Designing a nanobody against a molybdopterin synthase sulfur carrier subunit

The target, a bacterial molybdopterin synthase sulfur carrier subunit: MKILFFGRLKDITGVEEIEINGHENLESLKKFLIEKFPGLRREVFTIAINFEIAGDDIKLKQDDEIALLPPIAGG

The starting nanobody: QVQLQESGGGLVQPGGSLRLSCAASGRTSSTLAMSWFRQAPGKEREFVAVAYLRGGIKFYADSVQGRFTVSRDDAKNTVYLQMNSLKPEDTAVYYCAIYEEDSRTPEPDYWGQGTQVTVSA

Predicted starting complex, target first:
């Protein structure tokens, strides 16, 4: 699965994107990303899956494209 | 320094359509997203739509989902808002905004001056 980092999140991770083994849910993915990039622990971000904002209970697929977005006003 | 200029507002009947444009001038080399907000008289400014520059990612407020479409023309540094099935409650001043990649806050970094949209019979 491909993970894209937007805005200041790119500065924290040092990369625009990574390719990783699939995770089944957002909780597992977030834990992995924070372990790999500890600076993310203190950040607030929104997750979009395949161009749509993800709900809390979304199941992930191996070929999903995941975007980590900094928060914006209103949304 | 970036300046934003909205255009395309006006008076329209319920059920009608308008297309707003927002042209950016100046330096915009690190744009994260271009967005639309609106403010009705006596109300707080509210989010309408956003288009991120990477990944084709777009989001809409629930009140406009399915009726409004945001798009961009990269060559012209211009964002558009196509508004269909307009309702009286869509009456507001519509603002264009830019969110830079290196922004440190959730607020947009640049705002336009706004364009009035009025929906009435």
């Amino acid at each position: 699965m491909k993970i894209l980092f937007f805005g200041r999140l790119k500065d924290i991770t040092g990369v625009e994107e990574i390719e990783i083994n699939g995770h089944e849910n957002l909780e597992s993915l977030k834990k992995f990303l924070i372990e790999k990039f500890p600076g993310l622990r203190r950040e607030v971000f929104t997750i979009a899956i395949n161009f749509e904002i993800a709900g809390d209970d979304i199941k992930l697929k191996q070929d999903d494209e995941i975007a980590l977005l900094p928060p914006i006003a209103g949304g | 320094q970036v300046q934003l200029q909205e255009s395309g507002g006006g008076l329209v009947q319920p059920g009608g359509s308008l297309r707003l444009s927002c042209a950016a001038s100046g330096r915009t080399s690190s744009t994260l997203a271009m967005s639309w907000f609106r403010q009705a008289p006596g109300k707080e400014r509210e989010f309408v739509a956003v288009a991120y520059l990477r990944g084709g990612i777009k989001f809409y407020a629930d009140s406009v989902q399915g009726r409004f479409t945001v798009s961009r023309d990269d060559a012209k540094n211009t964002v558009y808002l196509q508004m269909n099935s307009l309702k009286p409650e869509d009456t507001a001043v519509y603002y264009c905004a830019i969110y830079e990649e290196d922004s440190r806050t959730p607020e947009p970094d640049y705002w336009g001056q706004g364009t009035q949209v009025t929906v009435s019979a």

The target's site includes F6 and G7, helix residues R8, K10 and D11, a hydrophobic patch of A48, F51, I53 and L69, and the C-terminal tail from P70 to G75. Numbering is sequential along each chain, with no antibody scheme. All structures and outcomes here are computed, and none is measured. Every swap is in the nanobody, and each mutant is compared with the parent, the best design so far.

Problem: Would Y99F, E101Y and R104Y disrupt binding to the target?

Solution: Yes, predicted binding falls, and no reliable pose emerges. In the parent's CDR3, Y99 rests on target I72, R104 lies near the like-charged target R8, and E101 hydrogen-bonds to the target backbone and pairs with K10. Losing that salt bridge may hurt, but the swaps are not tested separately.

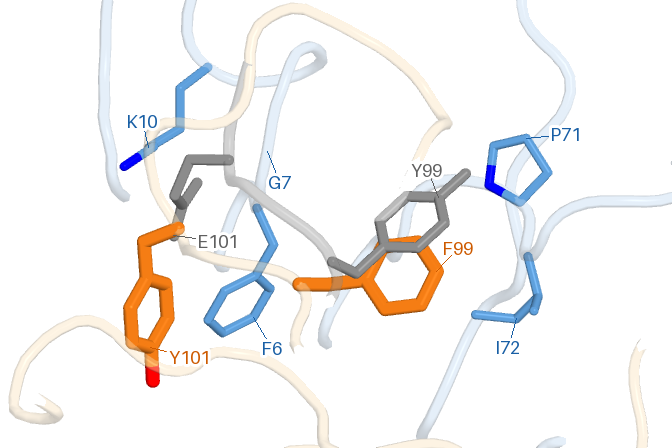
E101Y and Y99F near target G7, K10 and I72, with old side chains gray, new ones orange and target residues blue. The close-ups each come from a single predicted structure, whose polar contacts are dashed; the description keeps to bonds found in a majority of the models.

Problem: What is the binding outcome of R54D, I57L and S103E?

Solution: A predicted reduction, with an uncertain pose. Parent R54 hydrogen-bonds to the backbone of target F5 and E16, I57 touches target F6, F51 and L69, and S103 grazes target R8. Acidic side chains might seem suited to nearby K10 and R8, but aspartate lacks arginine's reach and hydrogen-bond donors.

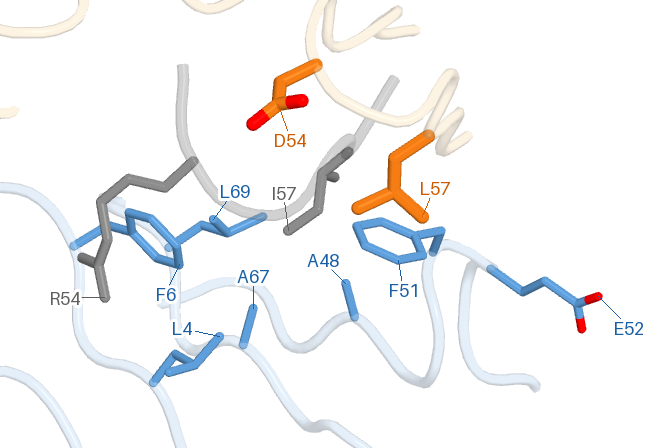
I57L and R54D near target F6, F51 and L69.

Problem: Would the V50I, R54T, G55S mutant bind better or worse than the parent?

Solution: Worse, by prediction, and it cannot be placed with confidence. Parent V50 meets target I72, and G55 skims target F51. Added bulk at either position could crowd the interface, while threonine probably cannot reach R54's backbone partners.

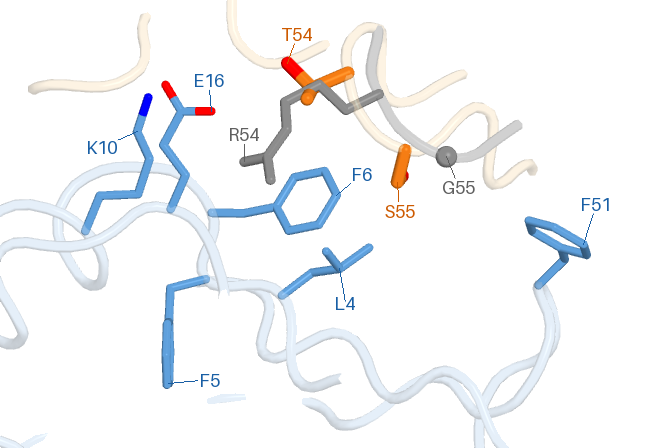
R54T and G55S, laid onto the parent's pose, near target F5, F6, E16 and F51.

Problem: Would G55A, F59H and Y99I disrupt binding?

Solution: No, they enhance predicted binding, and this mutant becomes the parent. A55 puts a methyl group against target F6. H59 keeps target I53 but gives up F59's contacts with E52 and L69, and I99 still meets target I72. Elsewhere, nanobody Y52 gains a hydrogen bond to the target's P70 backbone, and F37 picks up the tail. The interface seems to resettle, though no single swap can take the credit.

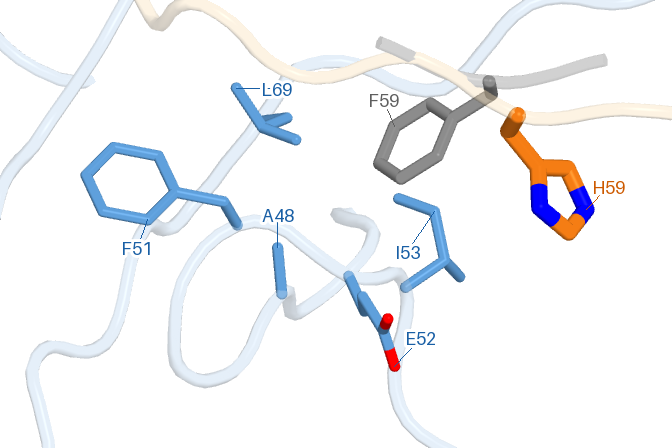
F59H near target E52, I53 and L69.

Problem: What is the binding outcome of I57V?

Solution: A predicted improvement, so V57 is carried forward. Valine touches the same target residues as isoleucine does in the parent, A48, F51, I53 and L69, and nanobody R54 regains contact with target F6. Removing one carbon may let CDR2 sit more snugly on this hydrophobic patch.

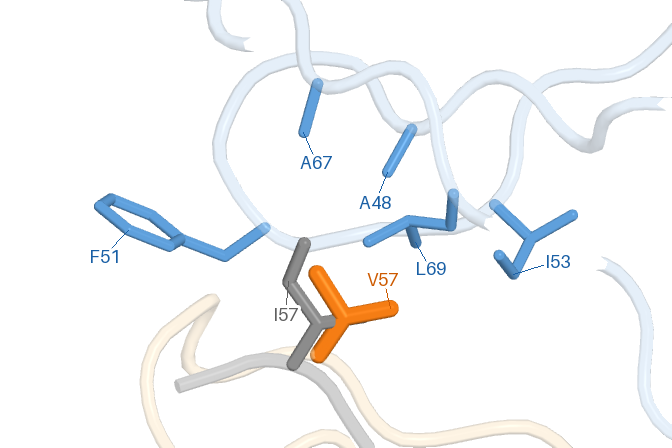
I57V beside target A48, F51, I53 and L69.

Problem: Would the S35K mutant bind better or worse than the parent?

Solution: Worse, in the model. S35 only brushes target I72, whereas lysine lies against it and hydrogen-bonds to the A73 backbone. Nanobody F37 loses both those residues and meets G75 instead. The new bond probably does not repay the displaced packing and the cost of a charge beside a hydrophobic side chain.

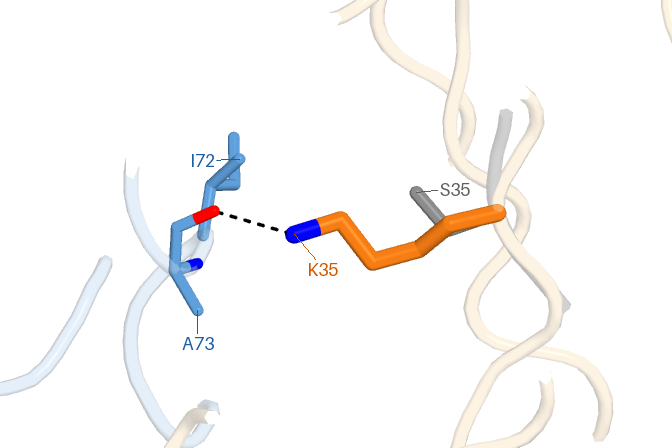
S35K beside target I72 and A73.

Problem: Would Y52F, A55L and P106G disrupt binding?

Solution: Yes, predicted binding drops sharply, leaving no dependable pose. Phenylalanine lacks the hydroxyl that Y52 can offer the target's P70 backbone. Leucine may be too large for A55's place against target F6, and glycine removes the proline ring that rests on target I72 and A73. Their separate costs are unknown.

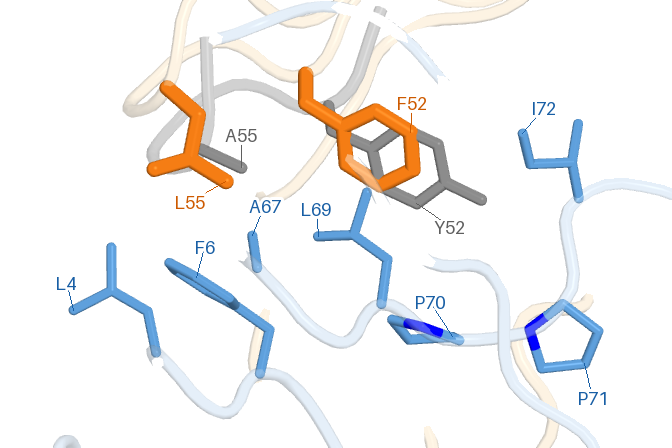
A55L and Y52F near target F6, L69 and P70.

Problem: What is the binding outcome of S35G, Y52K and P106T?

Solution: A large predicted reduction, with the pose unresolved. Lysine replaces an aromatic ring that fits against target L69 and I72 with a flexible, charged chain, a plausible mismatch. The other swaps also border target I72 and may contribute.

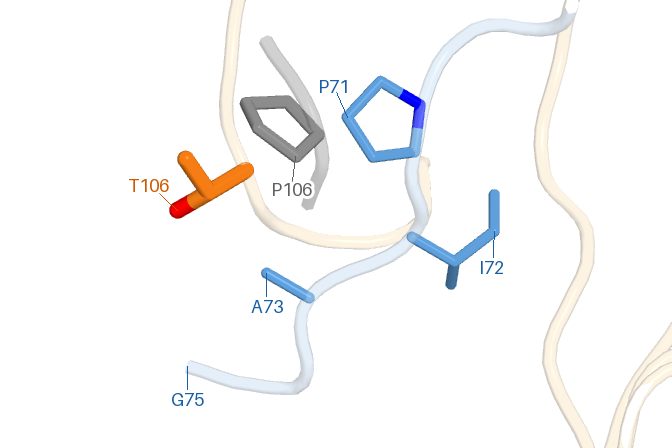
P106T, laid onto the parent's pose, near target P71, I72 and A73.

Problem: Would the A55N mutant bind better or worse than the parent?

Solution: Far worse, by prediction. This swap alone leaves the model without a trustworthy pose. Alanine's methyl lies against target F6, where a larger, polar amide probably lacks room or hydrogen-bond partners. Crowding would also fit the earlier mutants carrying serine and leucine here.

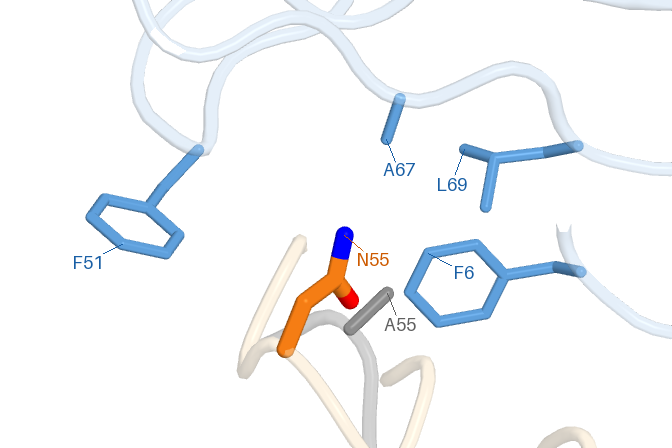
A55N near target F6 and F51.

Problem: Would V50T, V57I and I99E disrupt binding?

Solution: Yes, the model expects weaker binding. T50 meets target I72 more fully than valine does, but E99 puts a charge against that same hydrophobic residue. I57 keeps its patch contacts yet reverses a favorable swap, and nanobody R54 again loses target F6. The latter two swaps are the likelier liabilities.

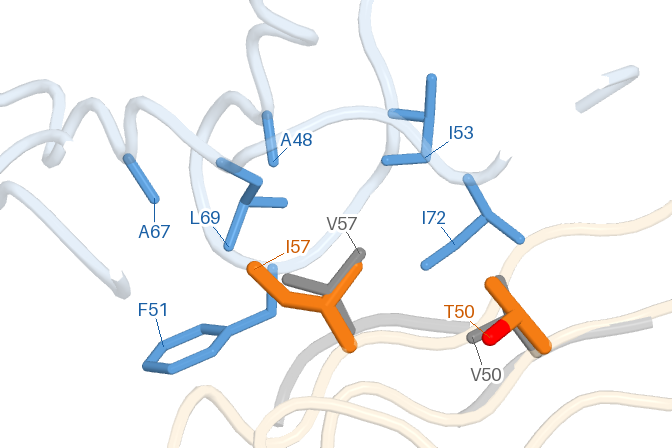
V57I and V50T near target F51, I53, L69 and I72.

Problem: What is the binding outcome of V50T, S103N and P106G?

Solution: A predicted improvement, and all three swaps enter the parent. T50 closes on target I72, while N103, like serine, hardly reaches target R8. G106 gives up proline's packing but keeps the backbone hydrogen bond to target A73. Target G74 and G75 now lie on nanobody F47, A73 meets nanobody E107, and F37 loses some tail contacts. Glycine may make room for this arrangement, though it is not tested alone. V50T and P106G each appear in an earlier losing mutant, so a poor combination need not condemn every swap in it.

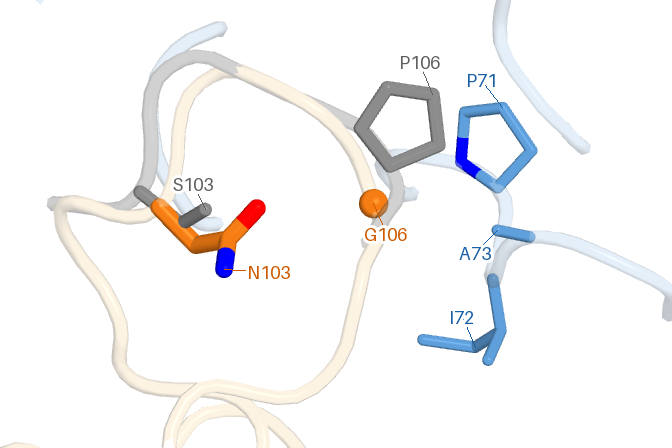
P106G and S103N near target P71, I72 and A73.

Problem: Would the T50L mutant bind better or worse than the parent?

Solution: Worse, as modelled. Leucine still contacts target I72, and nanobody H59 gains packing with target G75, but the parent's salt bridge from R104 to target D11 disappears. Extra bulk may shift the pose, although the local contacts do not explain that distant loss.

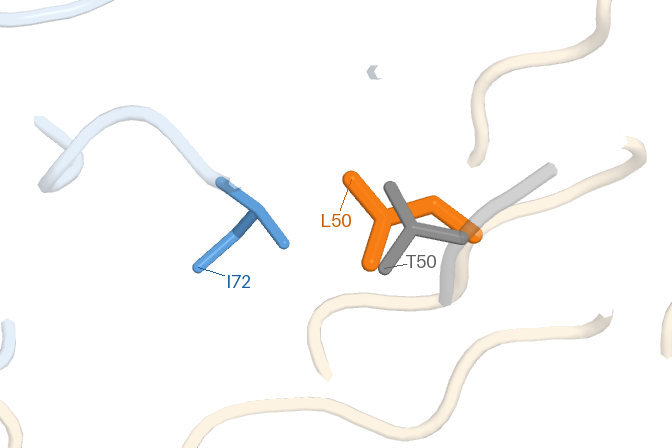
T50L beside target I72.

Problem: Would G106I disrupt binding?

Solution: Yes, predicted binding weakens. Isoleucine keeps the backbone bond to target A73 and adds packing on P71 and A73. However, the tail leaves nanobody F47 and E107 for F37, suggesting that the side chain pushes it out of a better position.

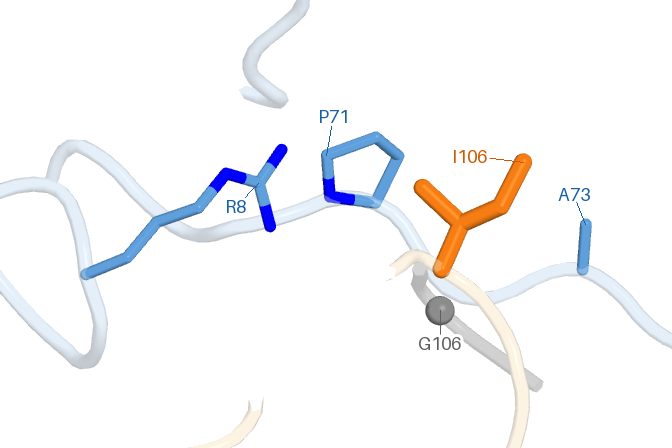
G106I near target R8, P71 and A73.

Problem: What is the binding outcome of S35R, V57L and K58G?

Solution: A steep predicted reduction, with no convincing pose. Arginine brings bulk and charge beside target I72, as lysine did. Leucine enlarges a residue already fitted to the target's hydrophobic patch. K58 scarcely reaches target I53, but glycine could loosen its strand. Any of these may contribute.

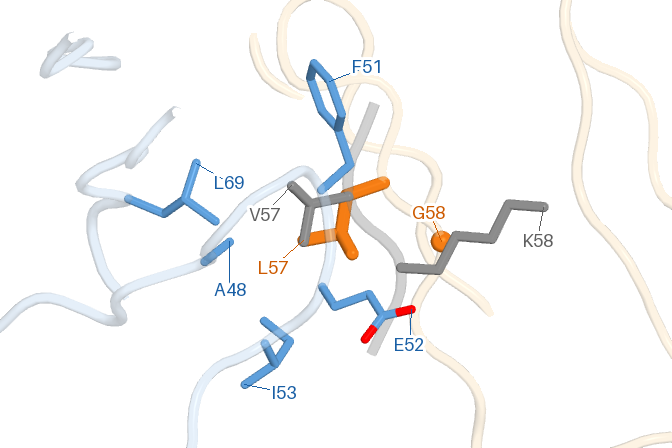
V57L and K58G near target A48, F51, I53 and L69.

Problem: Would the A33V, G56S, G106L mutant bind better or worse than the parent?

Solution: Much worse, by prediction, and its placement is uncertain. Parent A33 grazes target I72, G56 skims target F51, and G106 bonds to the target's A73 backbone. Each swap enlarges a very small residue, so crowding is a reasonable guess.

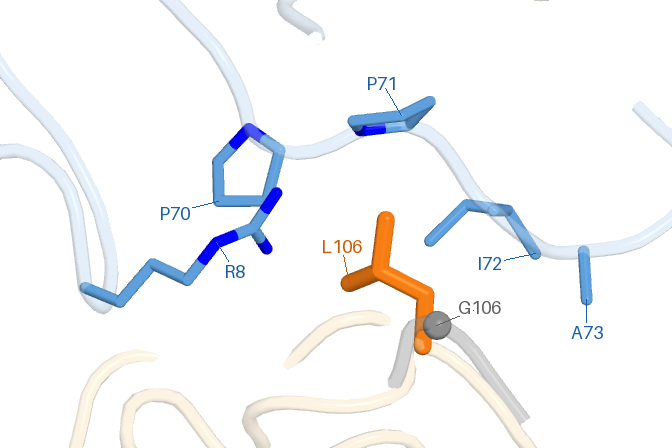
G106L, laid onto the parent's pose, near target P71, I72 and A73.

Problem: Would R54S, R104K and G106N disrupt binding?

Solution: Yes, computed binding declines. S54 retains target F6 and removes a like charge near K10, while K104 preserves the salt bridge to target D11. N106 keeps the bond to target A73 and adds contact with P71, but the tail again moves from nanobody F47 and E107 to F37. The resemblance to G106I points toward position 106, without proving it.

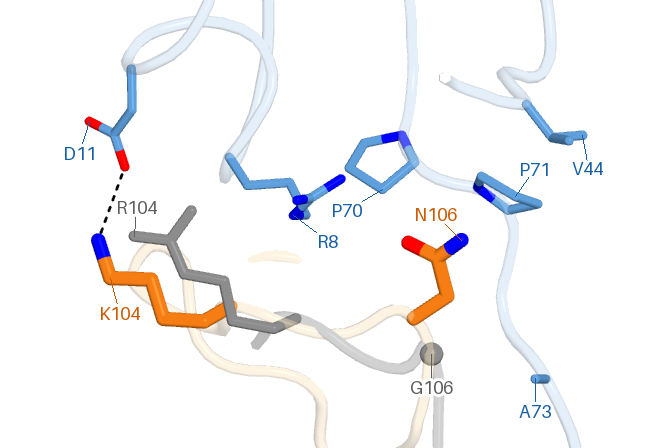
G106N and R104K near target R8, D11, P71 and A73.

The best design carries V50T, G55A, I57V, F59H, Y99I, S103N and P106G. It has a confident modelled interface and is predicted to bind far better than the start.

Its sequence: QVQLQESGGGLVQPGGSLRLSCAASGRTSSTLAMSWFRQAPGKEREFVATAYLRAGVKHYADSVQGRFTVSRDDAKNTVYLQMNSLKPEDTAVYYCAIIEEDNRTGEPDYWGQGTQVTVSA

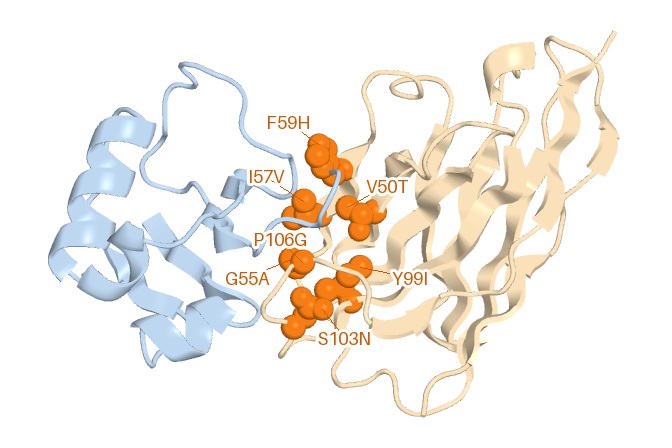
The final complex, with the target pale blue, the nanobody pale orange and the changed side chains as orange spheres.

The predictions favor a compact CDR2 against the target's hydrophobic face, with alanine at 55 on F6 and valine at 57 on A48, F51, I53 and L69. Around target I72 they favor uncharged side chains: small T50, hydrophobic I99, and aromatic Y52, which also hydrogen-bonds to the P70 backbone. The tail is best served by a backbone bond from G106 to A73, with nanobody F47 supporting G74 and G75 and H59 bonding to G75. At the polar edge, the favored design keeps E101 bonded to the target's G7 backbone and R104 paired with D11.

The predictions discourage extra bulk at nanobody positions 50, 55, 57 and 106, and charges beside target I72. A side chain that adds contacts can still lower predicted binding, apparently by displacing better ones.